Designing a minibinder against an SMI1/KNR4 family protein

How can a binder cover a patch of nonpolar side chains while accommodating the charged groups around it? That is the problem posed by this site on an SMI1/KNR4 family (SUKH-1) protein from Bacteroidota. Every structure and outcome here is computed, and none comes from a measurement.

Target sequence: MKKHPVTYRSPNYKPSKAEVFALEQYYKIHLPTDYFKFLLNHNGGYPEPCLFTKNPDLGIIAINWLNGLLKGKNGLVWNIEIYDGRIPKRFLAIGDDPGGNQICLDVSSNSTNGAVYFWDHEEEYEFDNENEILNNMYFLTNSFGSLTTNLVTDEEL

Starting binder, 88 residues: MSKKELLKIFRSPEFLKFFEEIEKKFNEANSEEDFWELAKEIIEEKLLEVVKYAEKIFGVELKPEDYEELPEFIAGILIAYRFLIREE

A target helix presents F21, A22, L23 and Y26 among the acidic E19 and E24, with Y13, L69, L70 and V77 extending the surface. The binder meets it mainly with helices 3 and 4. All mutations are in the binder, and each variant is made from, and compared with, the best design so far.

1. Q: Evaluate the effect of S31E on predicted affinity for the target. A: Predicted affinity decreases. Binder S31 sits in a loop and only grazes target F21, and with glutamate there the complex cannot be modelled reliably. A larger side chain may fit poorly, though so slight a contact explains little.

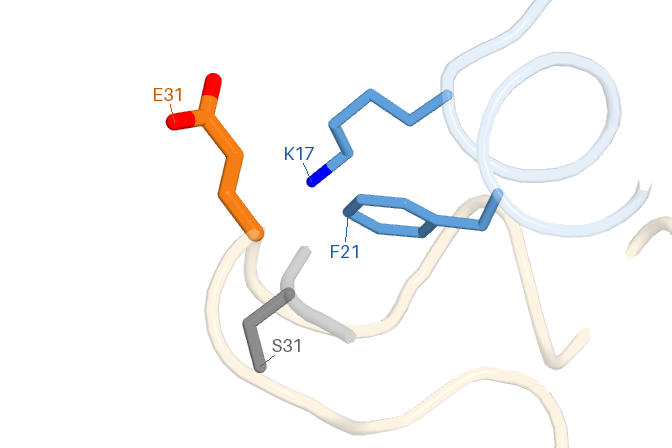
S31E beside target K17 and F21, with the old side chain gray, the new one orange and target residues blue. Here and below, any dashes link polar atoms that lie close in one sampled model; some don't hold up in repeat predictions, and the text doesn't count them.

2. Q: True or false: A75W is predicted to cost the binder some binding. A: True, predicted binding is lost. Binder A75, in helix 4, lies against target A22 and Y26. Tryptophan leaves the binder without a dependable placement, probably because its rings need more room than the closely spaced helices allow.

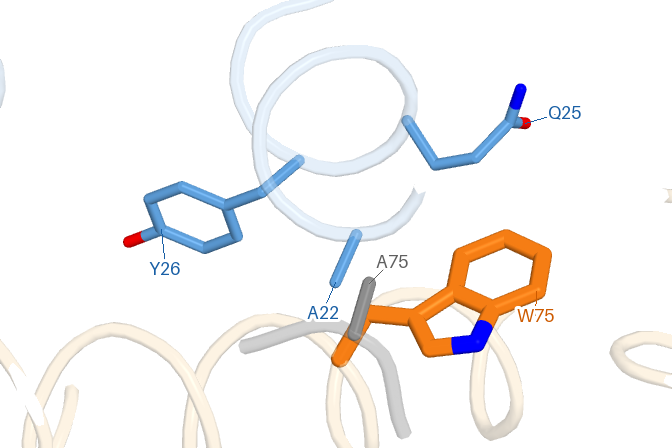
A75W with target A22, Q25 and Y26.

3. Q: Is N30K/G76S an upgrade in predicted binding? A: No, it is a predicted downgrade. Binder loop residue N30 brushes target K17 and F21, while G76 in helix 4 skims target Y26. The variant's binding geometry is uncertain. Repulsion from target K17 and crowding at Y26 are both plausible, but the two mutations cannot be separated.

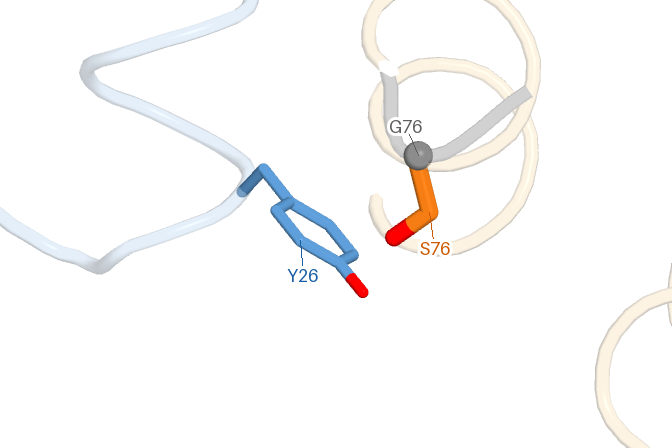
G76S beside target Y26, overlaid on the earlier design's pose.

4. Q: Evaluate the effect of L78I on computed affinity. A: Computed affinity increases greatly, and L78I is carried forward. Both side chains rest on target A22 from binder helix 4, so the contacts alone do not explain the gain. Isoleucine branches closer to the backbone and may fit more snugly over the small alanine.

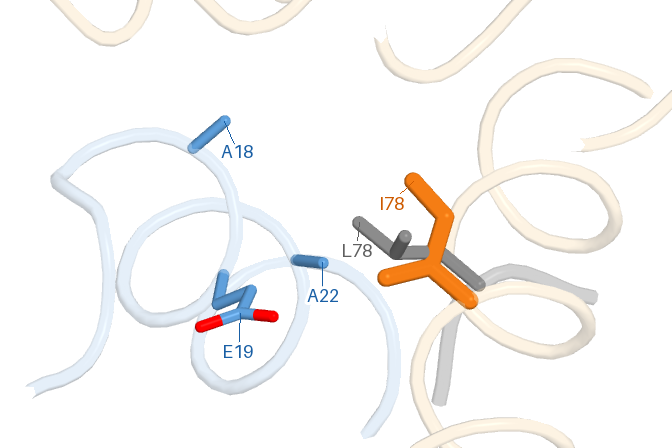
L78I with target A18, E19 and A22.

5. Q: True or false: F83K is expected to weaken binding. A: True, the predicted loss is large. From helix 4, binder F83 contacts target Y13, E19, L69, L70 and V77. With lysine, no trustworthy complex emerges. The likely cost is removing a broad ring and placing a charge among mostly nonpolar neighbors.

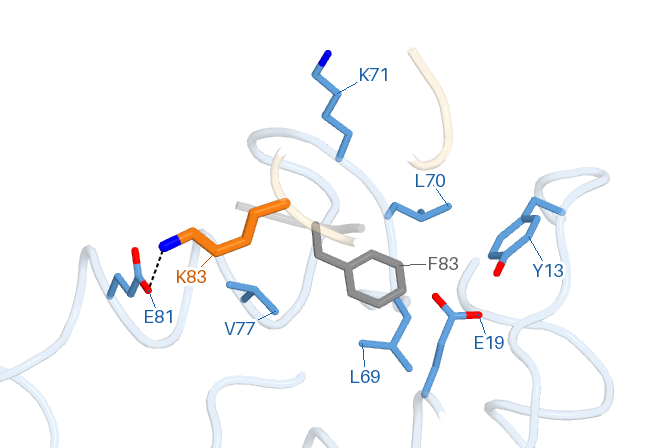
F83K among target Y13, E19, L69, L70, K71, V77 and E81.

6. Q: Is F83M an upgrade in modelled binding? A: No, it is a steep predicted downgrade. Methionine keeps binder position 83 nonpolar, yet it too gives no reliable arrangement. This suggests that the target cluster around Y13, L69 and V77 needs the size and flat shape of the ring as well as its hydrophobicity.

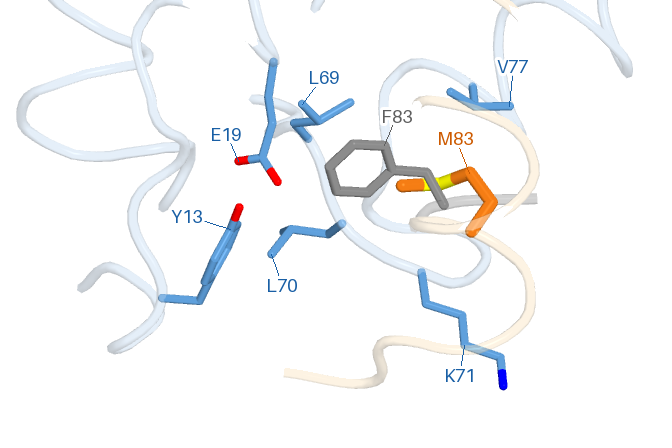
F83M among target Y13, E19, L69, L70, K71 and V77.

7. Q: Evaluate the effect of F58M on predicted affinity. A: Predicted affinity falls sharply. Binder F58, in helix 3, leans on target Y26, whereas methionine keeps no consistent contact with the target. A flexible chain appears to be a poor substitute for contact between two aromatic rings.

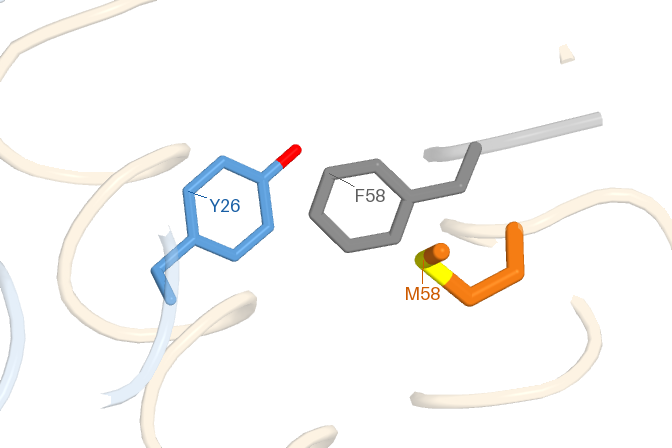
F58M beside target Y26.

8. Q: True or false: G76K would reduce computed binding. A: True, computed binding drops a long way. Lysine presses on target Y26, which glycine only skimmed, and binder F26 gains contact with target A18. However, binder F58 and A75 lose target Y26, and binder I79 loses target V77. The added side chain seems to disrupt better packing than it supplies.

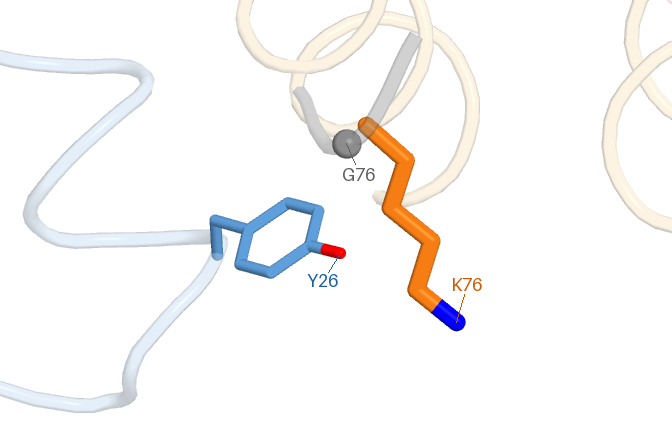
G76K beside target Y26.

9. Q: Is S31F a predicted upgrade over the best design so far? A: No, it is a large predicted downgrade. The binder's loop serine lightly touches target F21, but a ring in its place leaves the docking unresolved. Since glutamate also does worse, this loop may need a small residue.

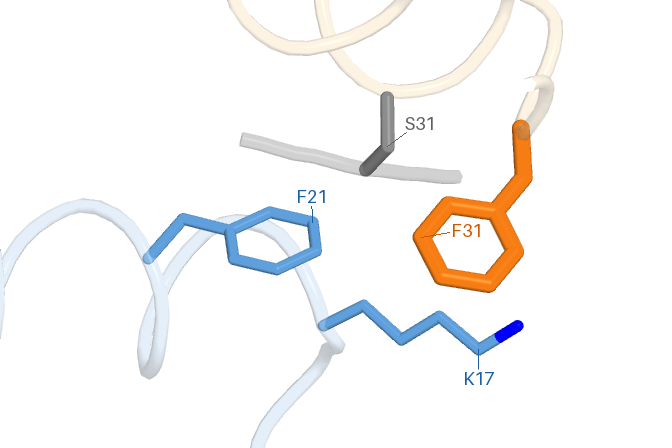
S31F with target K17 and F21, overlaid on the earlier design's pose.

10. Q: Evaluate the effect of N27S/R86E on modelled affinity. A: Modelled affinity increases, and both mutations are kept. Binder position 27, in helix 2, has no lasting target contact before or after. Binder loop residue R86 lies against target K71 and G72, which glutamate only grazes, and binder L84 loses contact with target V77. Removing a positive charge near target K71 may help, but neither mutation is tested alone.

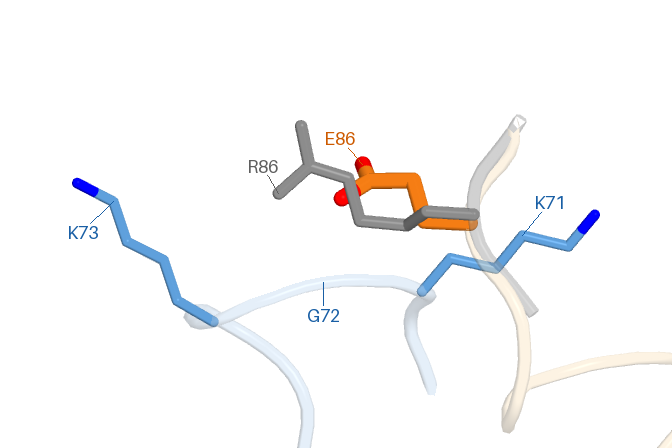
R86E with target K71, G72 and K73.

11. Q: True or false: E32Y/I78L is predicted to cost some binding. A: True, predicted binding weakens. In binder helix 3, tyrosine keeps the contact with target F21 and removes a like charge near target E24. Leucine at 78 touches target E19 as well as A22, while binder N30 loses a hydrogen bond to target K17. Undoing the favorable L78I could account for the decline, so the effect of E32Y itself remains unknown.

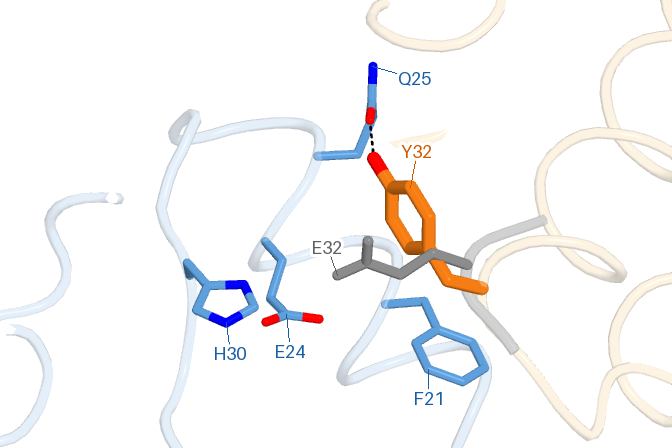
E32Y with target F21, E24, Q25 and H30.

12. Q: Is F83K an upgrade in predicted binding now that N27S/R86E is present? A: No, it is a severe predicted downgrade. Binder F83 still nestles among target Y13, E19, L69, L70 and V77, and lysine again yields no credible complex. The mutations elsewhere apparently do not relax the need for the ring.

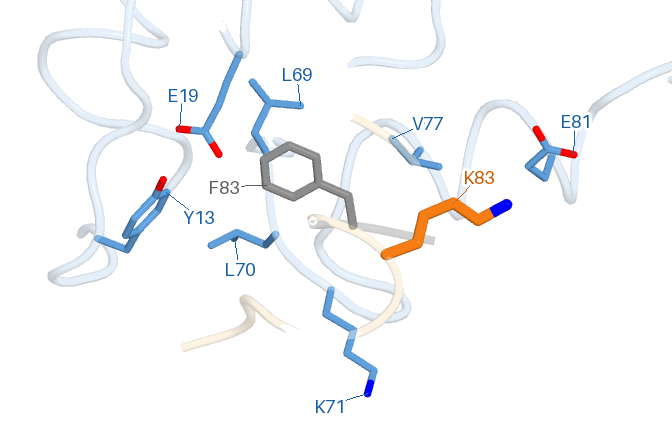
F83K with target Y13, E19, L69, L70, K71, V77 and E81.

13. Q: Evaluate the effect of I79K on expected affinity. A: Expected affinity decreases greatly. Binder I79, in helix 4, fits among target A22, L23, Y26 and V77. The lysine variant cannot be placed with confidence, plausibly because its charge would have to shed water in largely nonpolar surroundings.

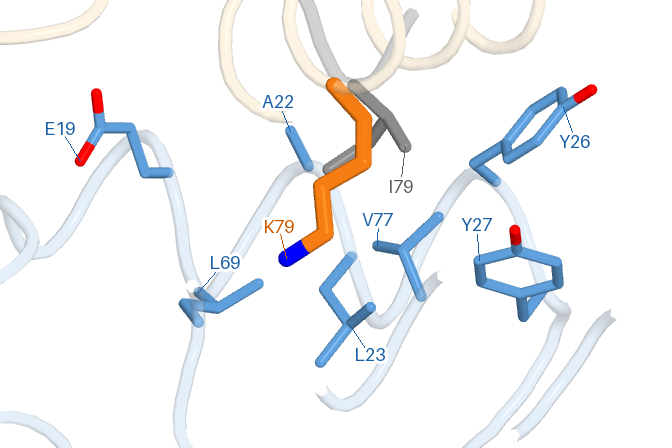
I79K among target E19, A22, L23, Y26, Y27, L69 and V77, overlaid on the earlier design's pose.

14. Q: True or false: G76L would lower modelled binding. A: True, modelled binding is much weaker. Leucine makes fuller contact with target Y26 than glycine does, but the binder shifts. Its E32, F35 and A75 lose target F21, A22 and Y26, respectively. Charged and nonpolar replacements both fare badly at 76, which points to a lack of space.

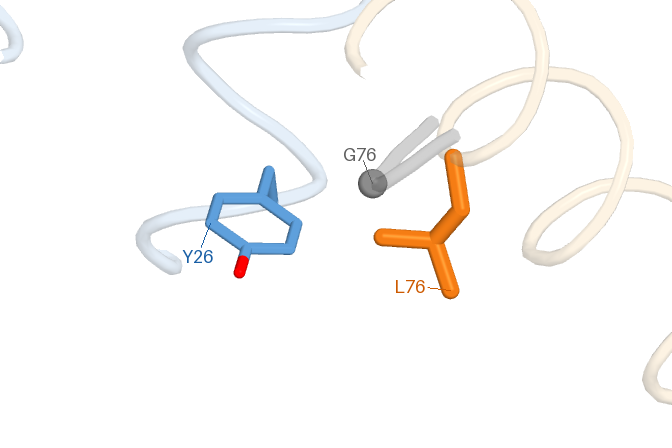
G76L beside target Y26.

15. Q: Is F26L an upgrade in computed binding? A: Yes, it is a predicted upgrade, and it is carried forward. Binder F26, in helix 2, rests on target A18, which leucine scarcely reaches. Meanwhile, binder E32 gains packing against target E24 and a hydrogen bond to target H30. Trimming the ring may let this part of the interface settle more favorably.

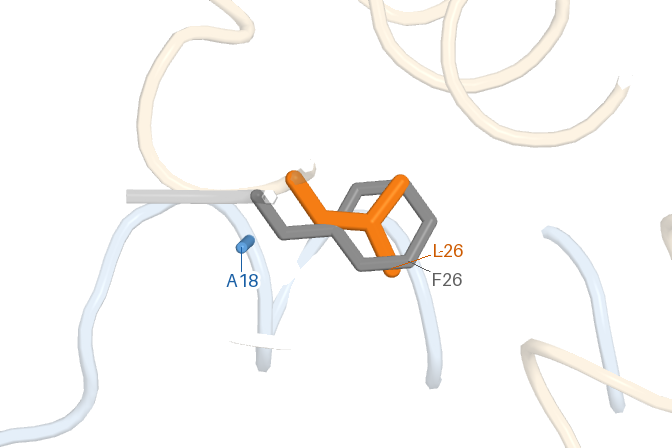
F26L beside target A18.

16. Q: Evaluate the effect of I79A on predicted affinity. A: Predicted affinity drops steeply. Alanine still touches target Y26 but no longer reaches A22, L23 or V77. Binder A75 also loses target Y26, and binder F83 loses target Y13 and L70. New hydrogen bonds, from binder E23 to target S16 and from the binder A29 backbone to target K17, do not compensate, nor does binder L84 meeting target Y26. Together with I79K, this suggests that position 79 needs nonpolar bulk.

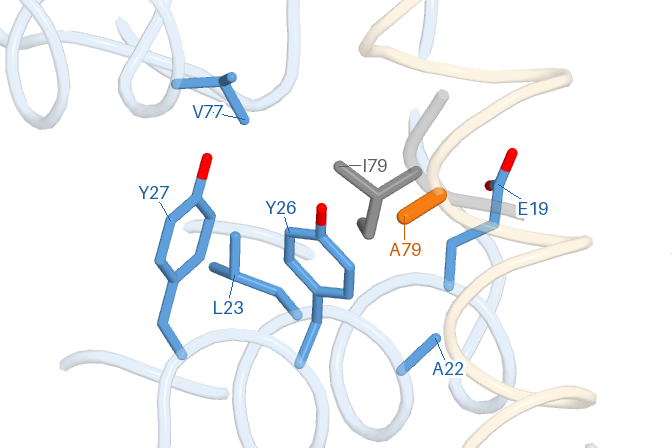
I79A among target E19, A22, L23, Y26, Y27 and V77.

17. Q: True or false: E32K is expected to cost some binding. A: False; predicted binding stays about the same, and E32 remains. Lysine preserves the packing against target E24 and the hydrogen bond to target H30. It gives up target F21 but removes the like-charge pairing and hydrogen-bonds to the backbone of target I29, while binder W36 gains target Q25. These changes may roughly cancel.

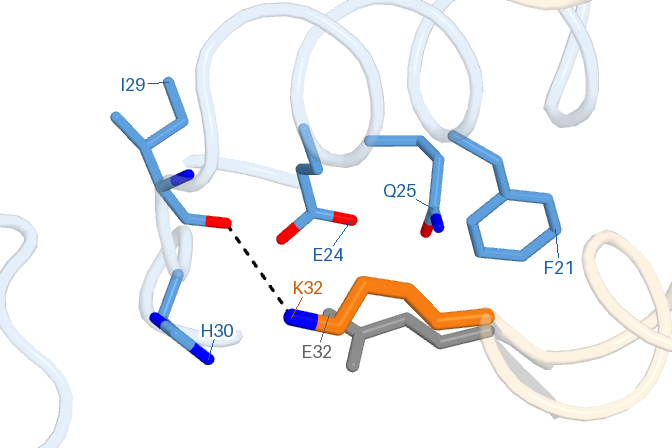
E32K with target F21, E24, Q25, I29 and H30.

The best design overall carries F26L/N27S/L78I/R86E. Its predicted binding is far better than that of the start, and its interface is modelled with confidence.

Final sequence: MSKKELLKIFRSPEFLKFFEEIEKKLSEANSEEDFWELAKEIIEEKLLEVVKYAEKIFGVELKPEDYEELPEFIAGIIIAYRFLIEEE

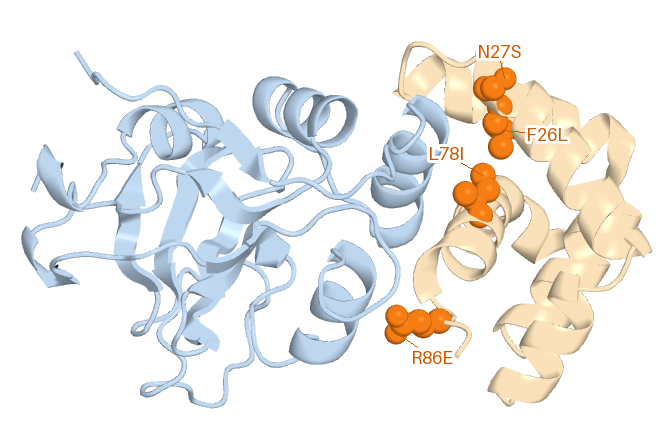
The final complex, with the target pale blue, the binder pale orange and side chains that differ from the start as orange spheres.

The predictions favor a closely fitted nonpolar face on binder helix 4: isoleucine at 78 over target A22, a bulky nonpolar residue such as isoleucine at 79 against target L23 and V77, and phenylalanine at 83 beside target Y13, L69 and L70. Around target Y26, they favor the binder's aromatic F58 with small residues at 75 and 76, namely alanine and glycine. Binder F35 against the target helix and the salt bridge from binder R82 to target E19 also belong to the modelled interface, though neither is varied.

At the binder's edges, the predictions favor leucine at 26, serine at 31 and the N27S/R86E pair, and they accept either charge at 32. They argue against adding bulk at 31, 75 or 76, placing lysine at 79 or 83, shrinking 79, or trading the rings at 58 and 83 for methionine.